An arginine on one of the target's helices marks this site, with acidic residues nearby and a glycine-rich loop just beyond it. The target is a bacterial protein containing a barstar (barnase inhibitor) domain, and our binder is an antibody Fv. Every structure and every effect on binding here is inferred by computation, and none has been observed in an experiment.

Here is the target: MPQGPDLPVLVVDGSRFDDLAGFAREVSRLLDGYTWRGNLDALNDVLRGGYGTPPGGFVLRWLHSERSRDALGHAETAHRLERLLPAVDPSGRAAFVARLDAARRGEGPTLFDEIVALVREHGPGGGEAADGVVLELV

And here is the starting antibody, numbered sequentially along each chain: VH: EVQLQQSGADLVKPGASVKLSCTASGFPFSLYDVHWVKQRPEQGLEWIGRIIIILGNIKYDPKFQGKATITTDTSSNTAYLQLSSLTSEDTAVYYCASRDLYSEEYKLYWGQGTSVTVSS VL: DIQMTQSPASLSASVGETVTITCRASGNIKGNLAWYQQKQGKSPQLLVYSASNLADGVPSRFSGSGSGTQYSLKINSLQPEDFGSYYCQHMAKLPRTFGGGTKLEIK

Predicted structure:
């Protein structure tokens, strides 16, 4: 298993954005002909080597990641969930509202947490570890 | 301290269903995944499936598709494994295991196991 | 799906000996292999992840190695607490599959 030094390095700099839209812009700069707008399912394809990322794996070096934890924290999570709420299927609305209410109280998982979990799915310990994505939070 | 407490042993009849539980304490449940593993003595360990709780991402081994259903209740920090249409092949010990998705160290916590016996 | 072939199925050894257990994958798993120890009546416990990284608290007499399709677990200077069953598991993609296990007994 590569430990990262022989892989291409893709850099996301947490000092360059303050919200999800900014994060999506910075991620999109790493891609070939695709603008990622924050859809987590599409991010899986990016991490598998789609849209110009190295298909044999890469290091995702996330600079100033503690700033990103704050920028994509509970407030931004609540804003995202508020925007999604009108499209939520009635059968799942109660659970969705519970998540939204928790985020408004500064509780529960954040967008940062979701993105980190999704990236790590494609590297060591994840379900698609053979994709060879190594996350570095700096 | 992280702990996974599993439900008690079950004796069930063929054709019935059973729902096993795995309750977490000592960590933020939504930041972990939960795996289910089956163990019969002659067949060793079999991976059944896994949920990434924060993503709602559930995957099963094809051999268990239709047999096993993984669900969670985040308000009680509990993961469930439901087994349907039970046969003698389902007699086994079932383990849950959970991993911190955010630690760079790979730490895996195991429940104590639940024995399921299918007999007439 | 990737199948894991583990050998030997059983092994007798004395305290102080060195033993090696091997696993072969049916396809390239790129070092995504874990080793587990299971004592009688207990849950499995992680020993090694990513082929060669020791889990927290595992004694340095354990080591894992390998790449591609061939992997090994080595236990140097066997201690009484090392007897039990050992399993490999690939973690390269889903489904994760286990090897058949190795029962390590006191000679």
């Amino acid at each position: 298993m590569p430990q990262g030094p022989d892989l291409p390095v893709l850099v996301v700099d947490g000092s360059r954005f303050d919200d999800l839209a900014g994060f999506a812009r910075e991620v999109s700069r790493l891609l070939d002909g695709y603008t990622w707008r924050g859809n987590l399912d599409a991010l899986n394809d990016v991490l598998r080597g789609g849209y110009g990322t190295p298909p044999g794996g890469f290091v995702l070096r996330w600079l100033h990641s503690e700033r990103s934890r704050d920028a994509l924290g509970h407030a931004e999570t609540a804003h995202r969930l508020e925007r999604l709420l009108p499209a939520v299927d009635p059968s799942g609305r109660a659970a969705f509202v519970a998540r939204l209410d928790a985020a408004r109280r500064g509780e529960g998982p954040t967008l940062f947490d979701e993105i980190v979990a999704l990236v790590r799915e494609h590297g060591p310990g994840g379900g698609e570890a053979a994709d060879g994505v190594v996350l570095e939070l700096v | 301290e992280v702990q996974l407490q599993q439900s008690g042993a079950d004796l069930v009849k063929p054709g019935a269903s059973v729902k096993l539980s795995c309750t977490a304490s000592g960590f933020p449940f939504s930041l972990y995944d939960v795996h289910w593993v089956k163990q019969r003595p002659e067949q060793g360990l079999e991976w059944i499936g896994r949920i990434i709780i924060i993503l709602g991402n559930i995957k099963y081994d094809p051999k268990f598709q239709g047999k096993a259903t993984i669900t969670t209740d985040t308000s009680s920090n509990t993961a469930y494994l439901q087994l349907s249409s039970l046969t003698s092949e389902d007699t086994a010990v079932y383990y849950c295991a959970s991993r911190d998705l955010y630690s760079e160290e790979y730490k895996l916590y195991w429940g104590q196991g639940t024995s399921v016996t299918v007999s007439s | 799906d990737i199948q894991m072939t583990q050998s030997p199925a059983s092994l007798s050894a004395s305290v102080g000996e060195t033993v090696t257990i091997t696993c072969r994958a049916s396809g390239n798993i790129k070092g995504n292999l874990a080793w587990y120890q299971q004592k009688q009546g207990k849950s499995p416990q992680l020993l090694v992840y990513s082929a060669s990284n020791l889990a927290d608290g595992v004694p340095s007499r354990f080591s894992g190695s390998g790449s591609g399709t061939q992997y090994s677990l080595k236990i140097n200077s066997l201690q009484p607490e090392d007897f039990g069953s050992y399993y490999c598991q690939h973690m390269a993609k889903l489904p994760r599959t286990f090897g058949g296990g190795t029962k390590l007994e006191i000679k």

That arginine is R120. At the outset, heavy-chain CDR-H3 meets it through backbone hydrogen bonds, while CDR-H2 lies along the same helical stretch, with R50 forming a salt bridge to target E121. Light-chain CDR-L3 hydrogen-bonds to the target's backbone between G125 and A130. Each variant is compared with the parent, meaning the best design so far.

We begin with heavy-chain N57K, which is expected to enhance affinity. The asparagine, in CDR-H2, has no consistent contact with the target, whereas the lysine just reaches target N44 and E121. A longer, positive side chain plausibly suits that glutamate, and later models show a salt bridge between them. This variant becomes the parent.

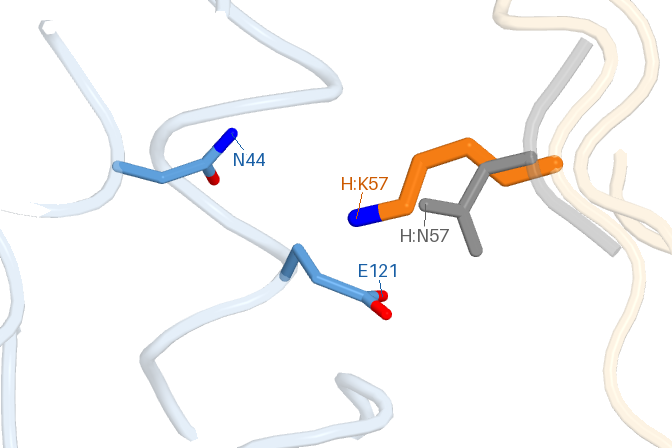
Heavy-chain N57K near target N44 and E121, with the old side chain in gray, the new one in orange and target residues in blue. These views use one predicted model apiece and draw its polar contacts as dashes; a bond that most other predictions lack is treated as absent in the text.

In CDR-H3, heavy-chain E104N comes out ahead in the prediction. The glutamate only grazes target R120. The asparagine hydrogen-bonds to it, rests against E136 and L137 on a target strand, and bonds to the L137 backbone. A short, neutral amide can both donate and accept hydrogen bonds, and probably sits more comfortably beside E136 than an acid does. Nearby, heavy-chain L101 gains contact with target A117. We carry N104 forward.

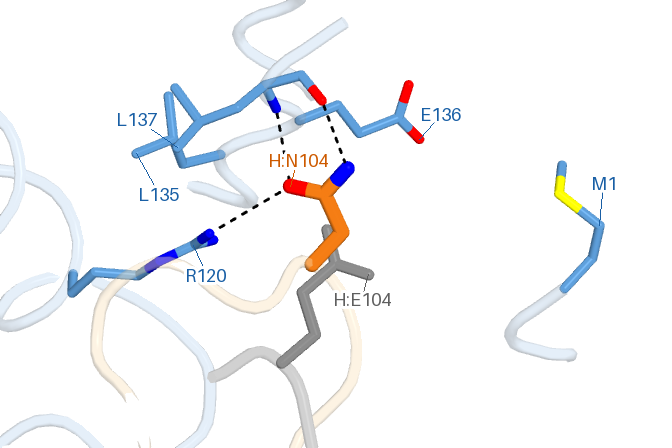
Heavy-chain E104N with target R120, L135, E136 and L137.

With heavy-chain N104D, predicted affinity is lower. Aspartate forms a salt bridge with target R120 but gives up the contacts with E136 and L137. It has nearly the shape of asparagine without the hydrogen-bond donor, which suggests that engaging the strand matters more than pairing charges.

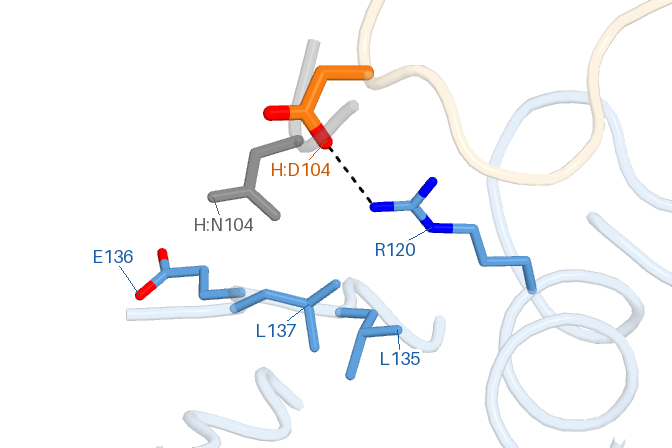
Heavy-chain N104D beside target R120, E136 and L137.

Heavy-chain N104H is predicted to bind far worse. Histidine loses the strand and only brushes target R120, perhaps because its ring is too bulky here. The pose shifts as well: heavy-chain K57 loses its salt bridge to target E121 and approaches the like-charged R48. N104 stays.

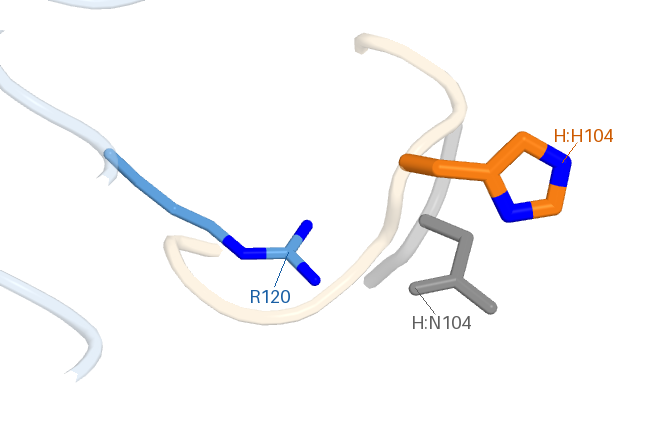
Heavy-chain N104H and target R120, with the old binder overlaid on the new pose.

The next variant combines heavy-chain S30I and Y102M with light-chain M91Q, and it is predicted to bind better. In CDR-H1, I30 reaches target P109, a nonpolar contact that serine lacked. In CDR-H3, M102 keeps contact with target D113 and V116 but gives up the tyrosine's reach to R69 and F112 and its hydrogen bonds with D113 and R120. Residue 91, in CDR-L3, only skims the glycine-rich loop either way. We cannot credit any one mutation, and all three enter the parent.

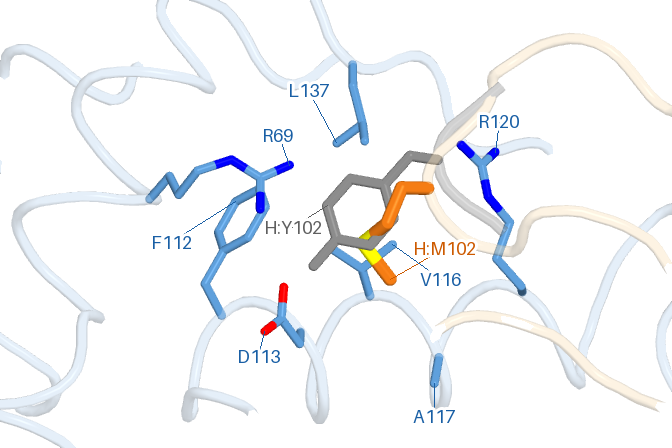
Heavy-chain Y102M among target R69, F112, D113, V116 and R120.

Heavy-chain M102Y together with light-chain Q91T and A92L comes out behind in the prediction. Tyrosine recovers its former contacts, and T91 remains marginal. L92 keeps the backbone hydrogen bonds to target A129 and A130 and adds side-chain contact with A130. However, light-chain L94 loses its backbone bond to target G127. The CDR-L3 changes may disturb the pairing with the loop, though the cause is not isolated. We keep the parent.

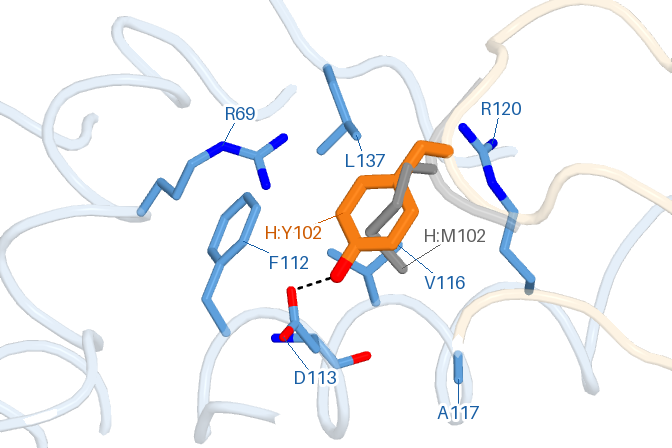
Heavy-chain M102Y with target R69, F112, D113, V116 and R120.

Heavy-chain R99H leaves predicted affinity about the same. The CDR-H3 arginine hydrogen-bonds to the backbone of target P124 and G125, but also lies close to the positive R120. Histidine sheds both the bonds and the like-charge pairing while still resting on G125, so loss and relief may cancel. R99 is retained.

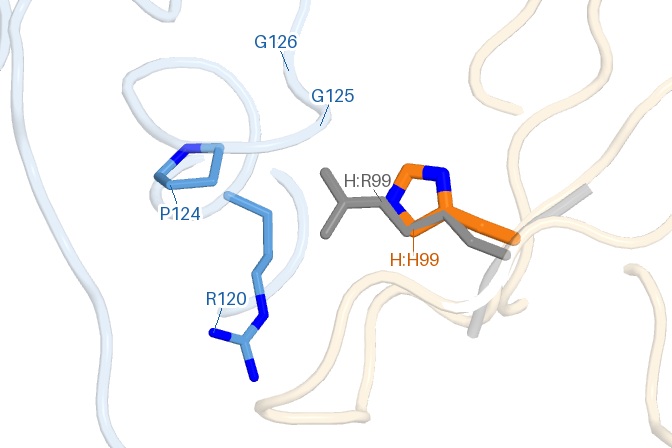
Heavy-chain R99H near target R120, P124 and G125.

Combining heavy-chain R99F and M102Y with light-chain K30D is expected to reduce affinity sharply. F99 lies against target G125 without hydrogen bonding, and this time Y102 finds no lasting contact. Light-chain residue 30, in CDR-L1, hardly meets target A130 before or after. Heavy-chain K57 also loses its salt bridge, and L101 its contact with target A117. The hold on the helix seems to loosen, but we cannot say which mutation is responsible, and none is kept.

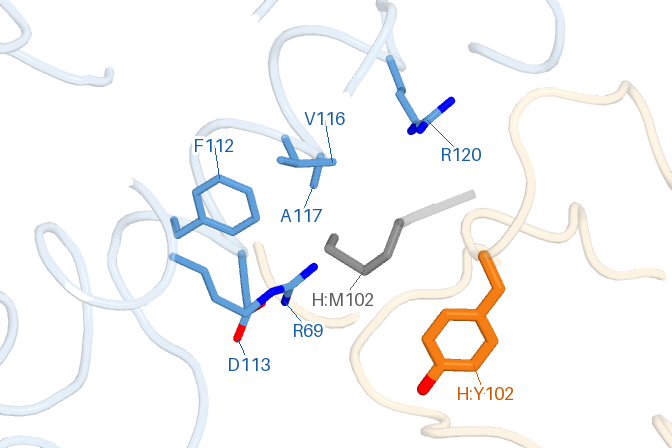
Heavy-chain M102Y shown with target D113, V116, A117 and R120.

Back in CDR-H2, heavy-chain L55R comes out level in the prediction. Leucine lies against target E114, A117 and L118. Arginine trades this for salt bridges with D41 and E114, while heavy-chain K57 loses its bridge to E121. The exchange appears to be even, and we stay with leucine.

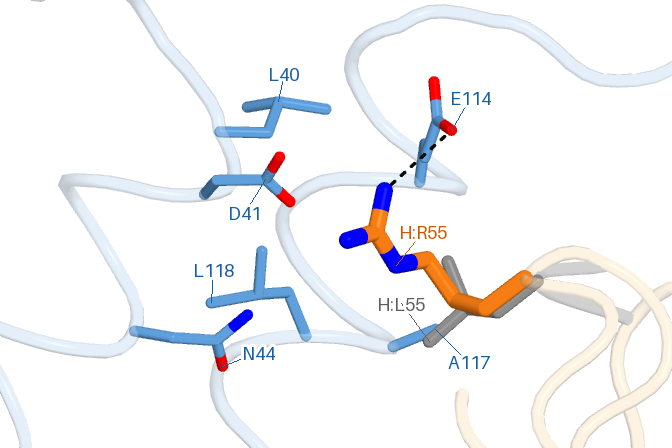
Heavy-chain L55R among target D41, E114, A117 and L118.

Light-chain K93S is expected neither to help nor to hurt. Both residues have only glancing contact with target G127. The neighboring light-chain L94 loses its backbone bond to G127, so that loss alone need not carry a penalty. The parent stands.

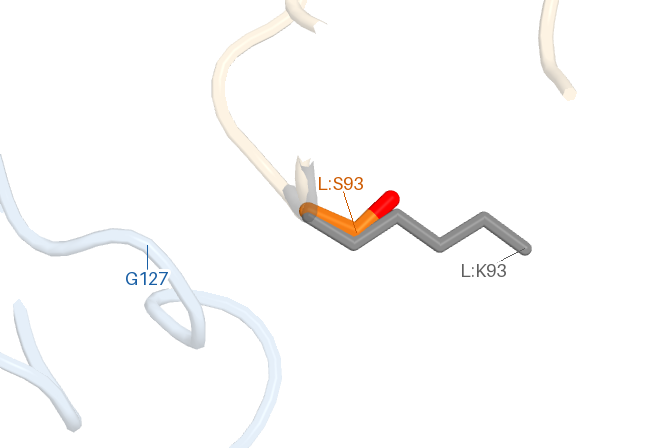
Light-chain K93S beside target G127.

For heavy-chain I30V, predicted affinity is essentially unchanged. The shorter valine only just reaches target P109, which suggests that the isoleucine's snugger contact contributes little by itself. I30 remains.

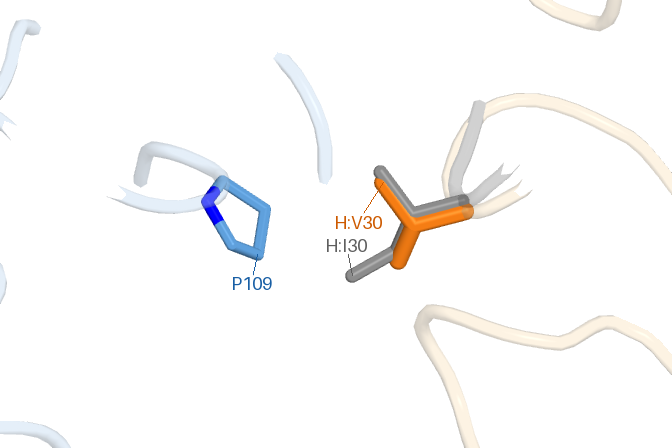
Heavy-chain I30V next to target P109.

Light-chain R96Y is predicted to bind about as well as the parent. The CDR-L3 arginine hydrogen-bonds to the backbone of target G125, and tyrosine bonds to both G125 and G126. A hydrogen-bonding group seems to serve here with or without a charge. We keep R96.

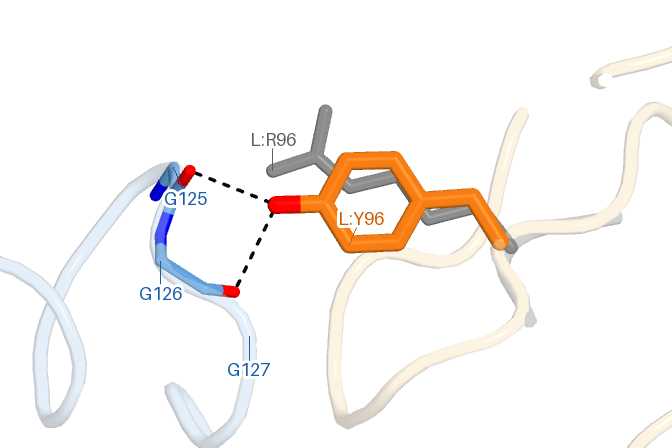
Light-chain R96Y along target G125, G126 and G127.

Heavy-chain N104Y is expected to hurt binding. Tyrosine makes only faint contact with target R120 and with L135 through L137, and the asparagine's hydrogen bonds disappear. As with histidine, a ring seems a poor substitute for the compact amide, and the mutation is dropped.

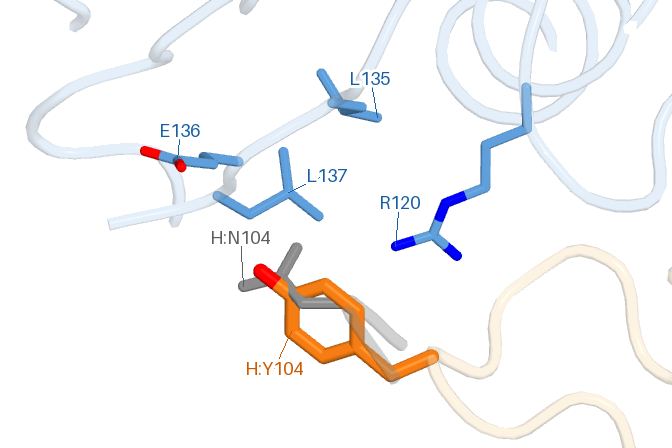
Heavy-chain N104Y with target R120, L135, E136 and L137.

With heavy-chain I54F, L101M and N104I together, predicted affinity is lower. F54, in CDR-H2, keeps target P109 and E114 but exchanges D113 for A117. M101 retains A117 and loses leucine's packing and backbone bond with R120. I104 cannot hydrogen-bond through its side chain and leaves the strand, and heavy-chain K57 loses its salt bridge. The weakened hold on R120 is a plausible cause, although the three effects cannot be separated.

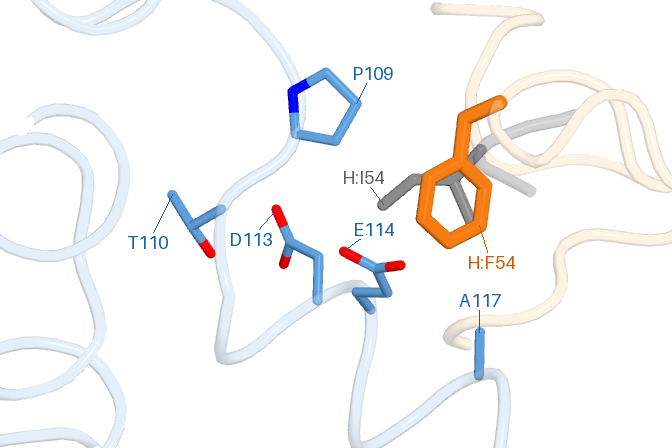
Heavy-chain I54F among target P109, D113, E114 and A117.

The best design overall therefore carries heavy-chain S30I, N57K, Y102M and E104N with light-chain M91Q. It is predicted to bind far better than the starting antibody, and its interface is modelled with confidence.

Here is its sequence: VH: EVQLQQSGADLVKPGASVKLSCTASGFPFILYDVHWVKQRPEQGLEWIGRIIIILGKIKYDPKFQGKATITTDTSSNTAYLQLSSLTSEDTAVYYCASRDLMSNEYKLYWGQGTSVTVSS VL: DIQMTQSPASLSASVGETVTITCRASGNIKGNLAWYQQKQGKSPQLLVYSASNLADGVPSRFSGSGSGTQYSLKINSLQPEDFGSYYCQHQAKLPRTFGGGTKLEIK

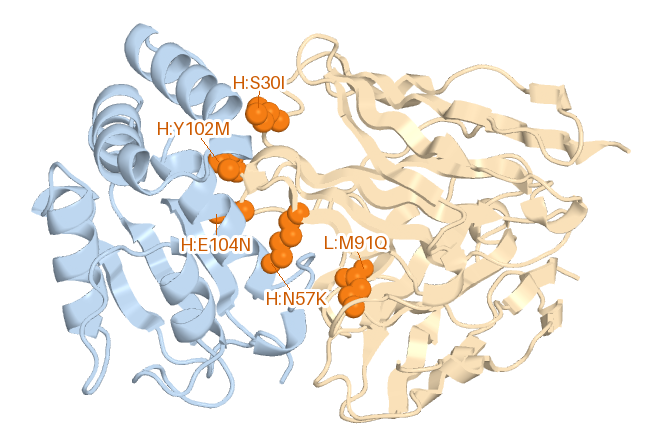
The final complex, with the target in pale blue, the binder in pale orange and the side chains that differ from the start as orange spheres.

So what does this target want? The predictions most clearly favor a small, neutral amide at heavy-chain 104, linking target R120 to the strand at E136 and L137. They also favor lysine at heavy-chain 57, joining R50 at target E121. Nonpolar heavy-chain side chains at 54, 55, 101 and 102 cover the helix from D113 to R120, although arginine is tolerated at 55 and methionine at 102 is supported only in combination.

The target's glycine-rich loop is held largely through its backbone, by light-chain 92, 94 and 96 and heavy-chain 99. There is latitude at heavy-chain 30 and 99 and at light-chain 93 and 96, where the single substitutions tried make little predicted difference. What the predictions disfavor is an acid or a ring at heavy-chain 104, even an acid that gains a salt bridge, and combinations that loosen the hold of CDR-H3 on the helix around target A117 and R120.